Our target is a bacterial diamine N-acetyltransferase, an enzyme that transfers acetyl groups onto amines. The site brings together several helices and an arginine-rich loop.

Here is the target sequence: MLLRDEVLVRLAAEEDIPRLAELLALLFAQEADFRPDRKRQESGLRRILEEPKVGRIYCALSGTRIVGMASLLFTVSTAEGGAAGWLEDMIVDPRWRGRGIGERLLQEVIQGARAASCRRLTLLTDGANAAAIRFYSRAGFLPSAMIPLRLPL

And here is the starting antibody Fv: VH: EVQLVESGGGLVQPGGSLRLSCAASGFTNNDAYTHWVRQAPGKGLEWVASILPVVDKIYYADSVKGRFTISADTSKNTAYLQMNSLRAEDTAVYYCARDDTGPYDDGGGLRIYWGQGTLVTVSS VL: DIQMTQSPSSLSASVGDRVTITCRASQDIGSYLAWYQQKPGKAPKLLIYSANILQSGVPSRFSGSRSGTDFTLTISSLQPEDFATYYCQQDYSDDDLWTFGQGTKVEIK

Structure prediction before any mutation:
């Protein structure tokens, strides 16, 4: 991988919330029935930032500009006797795509999950999204035989 | 197959109006920027306007602010450039370009596509 | 606003020559610079992005480099099909999204 501008990845802070909510709007706007809600997204981000046991939010920066993000969320696994990680909210600003930023974010999430003693890291992606599947497979993610089921409440 | 097709160019008098269309097909990303870039005869490329329709982000070059309006109809995969108060210096071939680069590193680099261009002539 | 200054405005060279085109940004843009090739009557074609990354399908005789705000496009051995006008383009600004240099016309003798 060629280094360009020393893209930095760090944990998010509260002052980053408005920019992170902008990135989330791009991500959620791709969902057929979902519309971004700035207040709801900012509230969710703040809840993660305020409680380290809930998760971590990673920012990718070019200079002072946040150009991507990814969230590492924690659950407790009784089967593992400890933490299990979930990768959520992976997004790179459309203007900065194709430049390896997603890979940098993914590696930081994986390292963060290991440092938190997570026994596994799980994500959900559309089975028809071949690009996402190739990307995650190169990092060592394997398909699961399990199917997620959701009940709206 | 990915395609961009511009239309709507033609001859118009100073002070007149035209609406350009950029019809897209075969694109895979809904969060794609569409850009208008123009080139006056014998001159270089000049960026005009950009739109990201999914979040309604819009940008204009100073030379066209207040006169041109960029818009999009996502149900038709078409972007538009409404050009009002046209001047002789707006005479150019107008290209649309669209960035279909996905958020994942798949080895394909940037996926930026350009249309063939449509000629706008502003003349008495 | 970011200005992109290209030099030279035009050049003539023979097949096989090494050709260098430069572009200077009026402020720091990091590596967010692209090089485009345009032949008469055609839309621009992306050659290089992020200052030095070769676009898929572009011949390896094309390369890019950066030193501060100075950017260079090099054609190591000019071919007959390289007759074209070349543009640099910044992709850094949040105000004027794109700015192109004025272009460099390469003529083959």

HC and LC mark the antibody's heavy and light chains, each numbered sequentially. Every structure and binding change here is a computational prediction, not an observation. Each candidate is built on the best design so far, which we call the parent.

We begin with HC D31E/V54T/G102I plus LC S50P, which loses heavily to the parent on predicted affinity. In the parent, HC D31 engages target Q30 and R97, HC V54 rests against target A29, HC G102 grazes target R97, and LC S50 hydrogen-bonds to target R99. The variant cannot be placed reliably, so we can't assign blame.

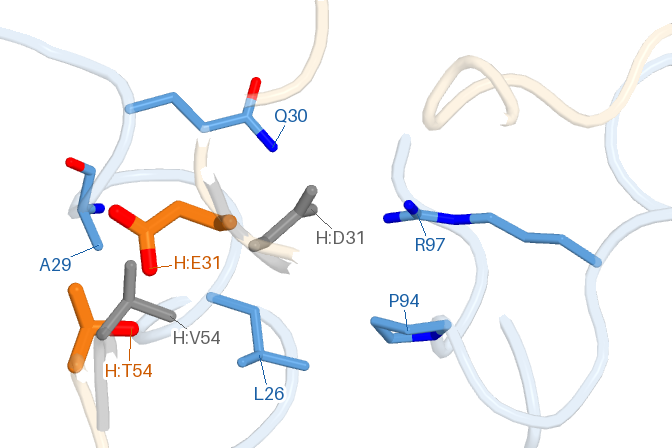
HC D31E/V54T with target L26, A29, Q30, P94 and R97, showing old side chains in gray, new in orange and the target in blue. Here and below, any dashes link polar atoms that lie close in one sampled model; the description keeps to bonds found in a majority of the models.

With HC N30Q in place, predicted binding is about the same as the parent's. The asparagine only brushes target Q30, and the longer glutamine finds no lasting partner.

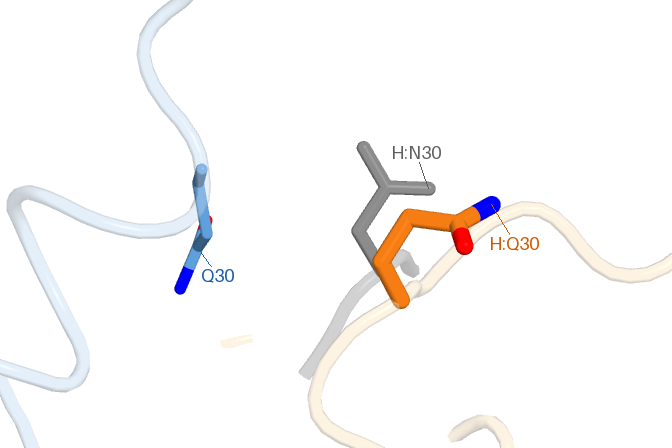
HC N30Q beside target Q30.

When it comes to LC D91Y, predicted binding gets much worse. The aspartate forms salt bridges with target R95 and R99. Tyrosine removes that charge and adds bulk, either of which could hurt, though the modelled complex is too uncertain to tell.

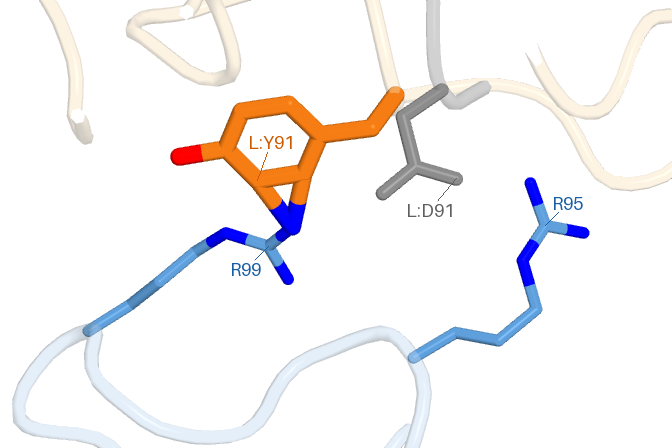
LC D91Y with target R95 and R99.

Against the parent, HC N30R with LC I53L ties on predicted affinity. The arginine lies against target Q30 and hydrogen-bonds to its backbone, while LC 53 still just skims target L2. A new contact need not bring a gain.

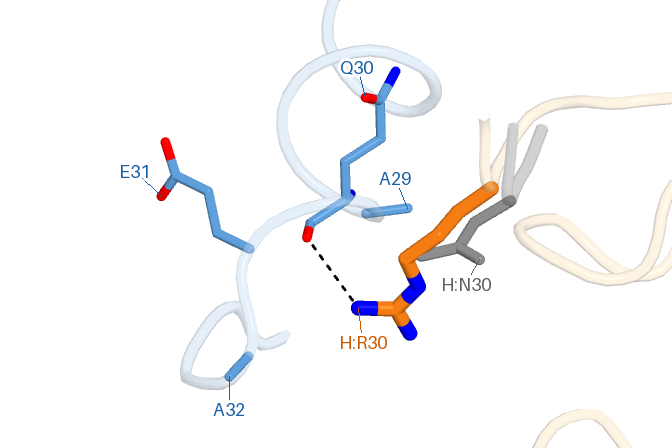
HC N30R near target A29, Q30, E31 and A32.

With HC Y104F, expected binding roughly matches the parent's. Either ring nestles against target A132, F135 and Y136, suggesting that the hydroxyl adds little here.

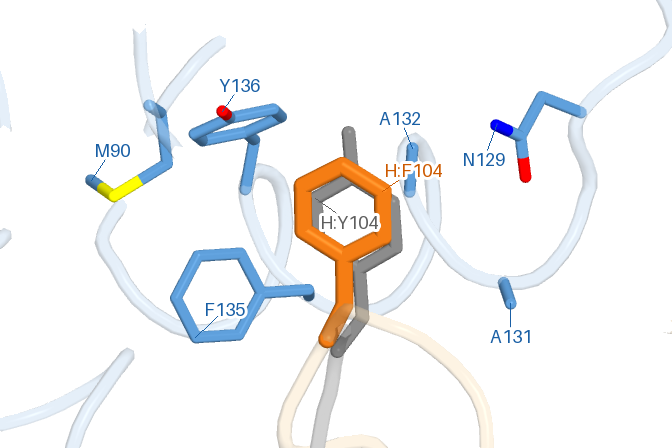
HC Y104F among target M90, N129, A131, A132, F135 and Y136.

For HC L110R with LC D91E, predicted binding gets better, and this becomes the parent. The glutamate keeps the salt bridge to target R99 and the backbone hydrogen bond to target R95, but loses the R95 salt bridge. HC 110 trades contact with target G98 for a position near target R99, a like charge. Neither looks favorable, so the gain may come from nearby, where HC T101 and D106 add backbone hydrogen bonds to target R97 and R138, respectively.

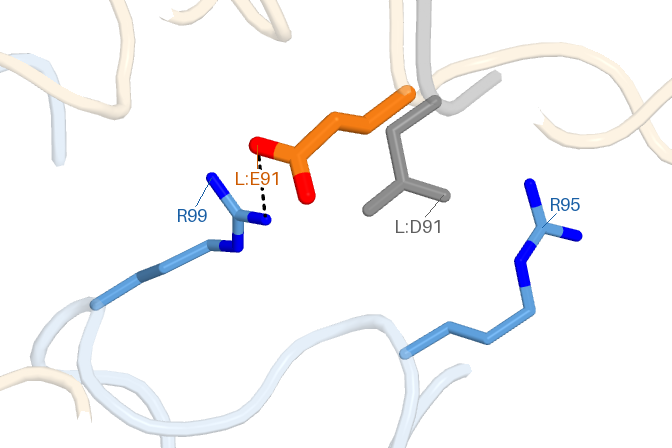
LC D91E with target R95 and R99.

Against this parent, HC G102D wins on predicted affinity and is carried forward. Like the glycine, the aspartate hardly meets target R97, but its neighbors shift: HC P103 gains a backbone hydrogen bond to that arginine and reaches target A131, and HC Y104 reaches target M90. Although some other contacts go, replacing flexible glycine may settle CDR-H3, and a negative charge may suit this basic surface.

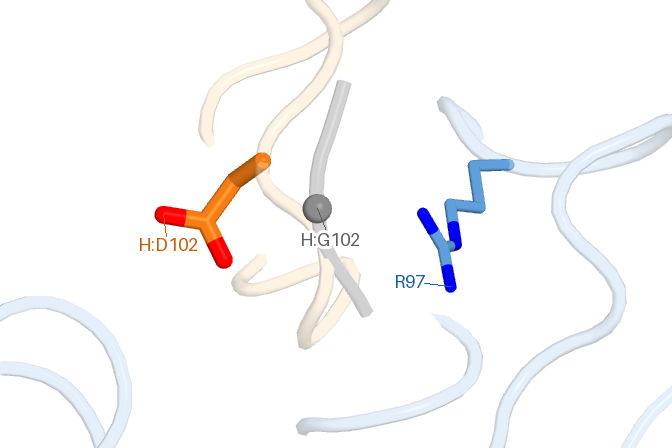
HC G102D beside target R97.

With HC Y104N and LC Y32G/I53V/S93I in place, predicted binding is far weaker than the parent's. HC 104 keeps target A132 and F135 but loses M90, N129 and A131, and LC 32 lets go of target W96. LC V53 picks up target R4, while LC 93 retains its backbone bond. Losing the aromatic rings is the likely cost, though we can't separate the changes.

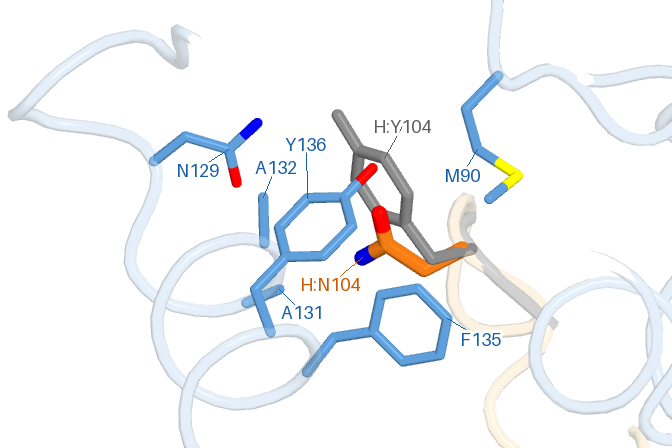
HC Y104N among target M90, N129, A131, A132, F135 and Y136.

As for HC T101S with LC Y92R, modelled binding gets worse. Serine touches target R97 as threonine does. LC 92 keeps its backbone hydrogen bonds, but a ring lying against target R65 gives way to a positive charge beside it, so repulsion is a plausible cause.

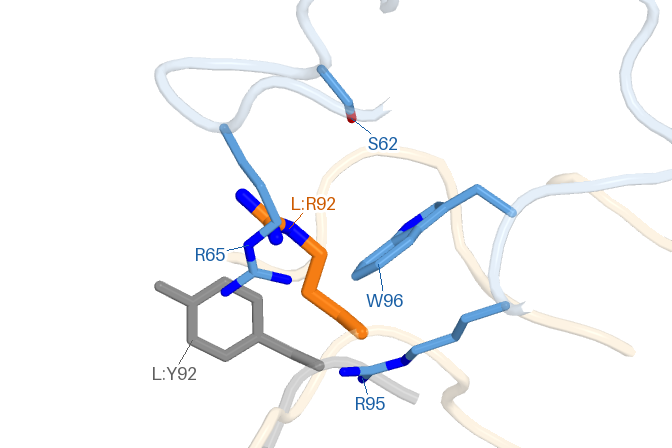
LC Y92R near target S62, R65, R95 and W96.

Against the parent, HC N29Y/R110S with LC Y49M/S93G loses on predicted affinity. Methionine at LC 49 touches target G98 and R99 but cannot make the tyrosine's hydrogen bond to the G98 backbone. HC 29 and 110 remain marginal, and LC 93 keeps its backbone bond. Elsewhere, contacts with target A29, M90 and A131 slip as others form, so the cause may be shared.

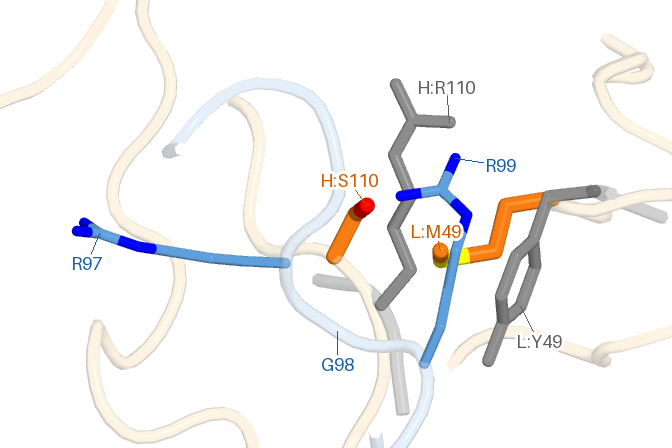
LC Y49M and HC R110S with target R97, G98 and R99.

With LC S50M, computed binding is about level with the parent's. Both side chains lean on target R99, and although LC I53 now joins in, the extra nonpolar surface seems to buy nothing.

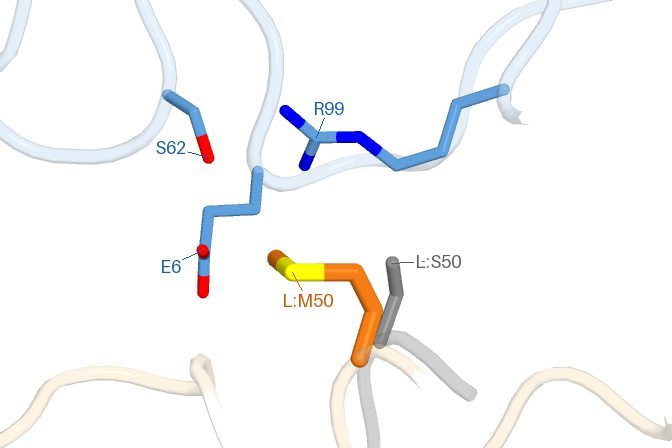
LC S50M near target E6, S62 and R99.

When we come to HC D56S/T101S/P103M with LC N52S, predicted binding improves, giving a new parent. Where proline touches target A131 and makes a backbone bond to R97, methionine settles against target M90, I91, V92 and R97. HC D102 also gains a backbone hydrogen bond with target G98. HC 101 keeps its contact, and neither HC S56 nor LC S52 has a steady partner. Filling that largely hydrophobic patch is the likeliest explanation, but the methionine is never tested alone.

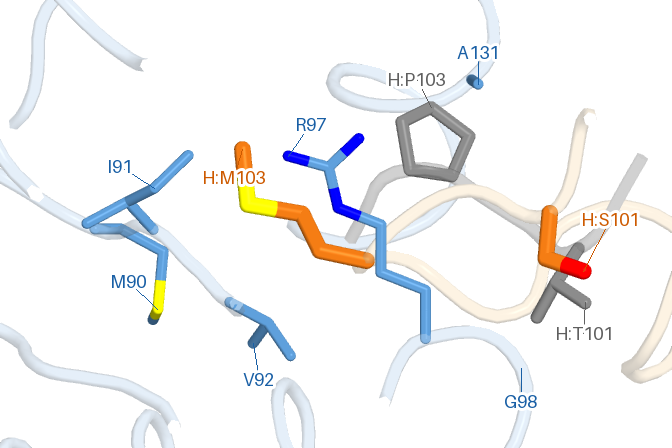
HC P103M/T101S with target M90, I91, V92, R97, G98 and A131.

Against that parent, HC Y33W/D106N loses on predicted affinity. Tryptophan covers target P94 and R95 as tyrosine does. Asparagine gains hydrogen bonds to target A131, F135 and R138 but gives up the salt bridge to R134, while neighboring HC residues lose target Y136 and G98. The neutral bonds may not make up for the lost charge, though the larger ring could also matter.

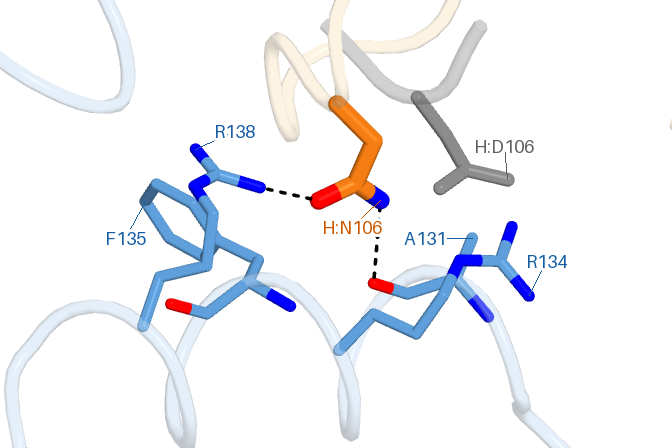
HC D106N near target A131, R134, F135 and R138.

With HC V54I in place, predicted binding is much like the parent's. Isoleucine keeps valine's contact with target A29 and extends to Q30, so there seems to be room here, but little reward.

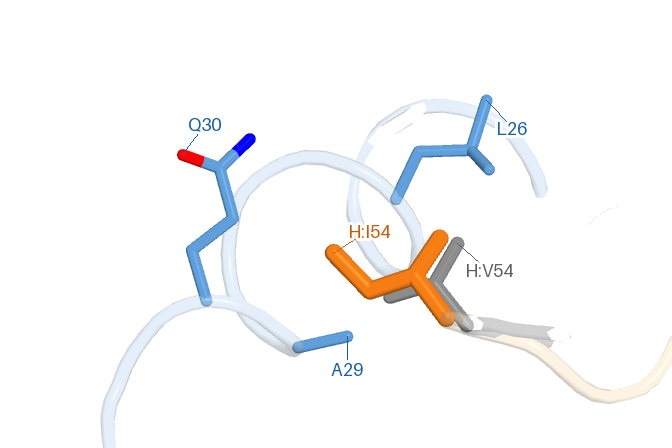
HC V54I beside target L26, A29 and Q30.

For HC D31W with LC D94Y, predicted binding gets far worse. HC 31 still touches target Q30, but loses its hydrogen bond there and its salt bridge to target R97. LC 94 exchanges salt bridges with target R65 and R95 for hydrogen bonds to R19 and D93 and contact with R65 and W96. Aromatic bulk appears a poor substitute for this charge pairing.

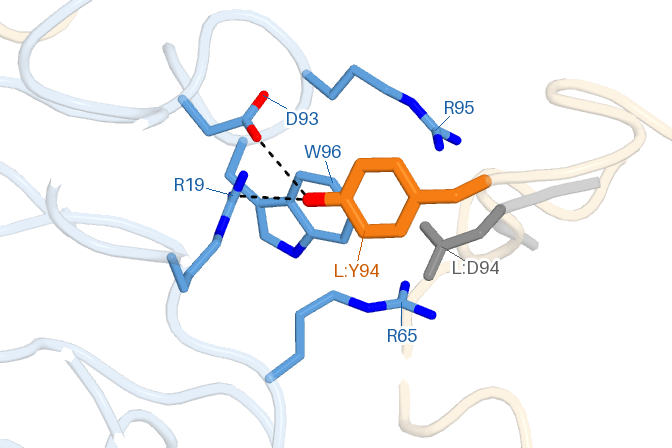
LC D94Y among target R19, R65, D93, R95 and W96.

So the best design carries HC D56S/T101S/G102D/P103M/L110R and LC N52S/D91E. It is predicted to bind far better than the start, and its interface is modelled with confidence.

Here is its sequence: VH: EVQLVESGGGLVQPGGSLRLSCAASGFTNNDAYTHWVRQAPGKGLEWVASILPVVSKIYYADSVKGRFTISADTSKNTAYLQMNSLRAEDTAVYYCARDDSDMYDDGGGRRIYWGQGTLVTVSS VL: DIQMTQSPSSLSASVGDRVTITCRASQDIGSYLAWYQQKPGKAPKLLIYSASILQSGVPSRFSGSRSGTDFTLTISSLQPEDFATYYCQQEYSDDDLWTFGQGTKVEIK

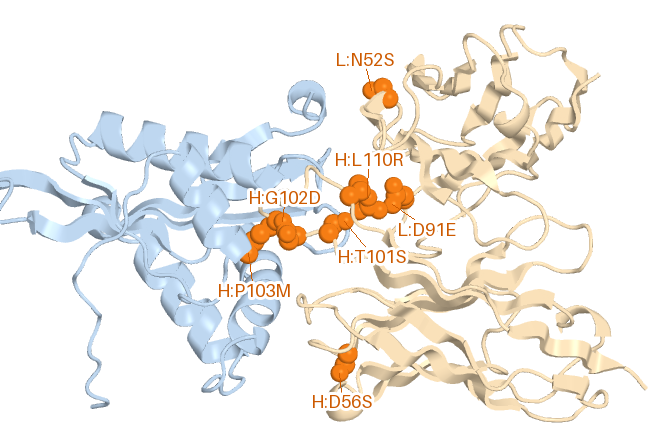
The final complex, with the target pale blue, the binder pale orange and side chains that differ from the start as orange spheres.

What, then, does this target want? The predictions favor acidic side chains facing its arginines: HC D31 for target R97, HC D106 for R134, LC E91 for R99, and LC D94 for R65 and R95. Aspartate also beats glycine at HC 102, apparently indirectly.

They favor CDR-H3 lying along the target's R97 to G100 loop, where HC D102, D105 and R110 hydrogen-bond to the backbone. Alongside, they favor a flexible hydrophobic residue at HC 103 against target M90 to V92, and an aromatic ring at HC 104 against target A132, F135 and Y136. Tyrosines at HC 33, LC 32 and LC 92 cover target P94, W96 and R65, respectively, and look worth keeping. HC 30, HC 54 and LC 50 tolerate some changes without a predicted gain.

The predictions argue against neutralizing the salt-bridging acids, shrinking the interface rings, or putting a positive charge beside target R65, although HC R110 is accommodated near target R99. Most of those warnings come from combined changes, so treat the individual causes as inferences.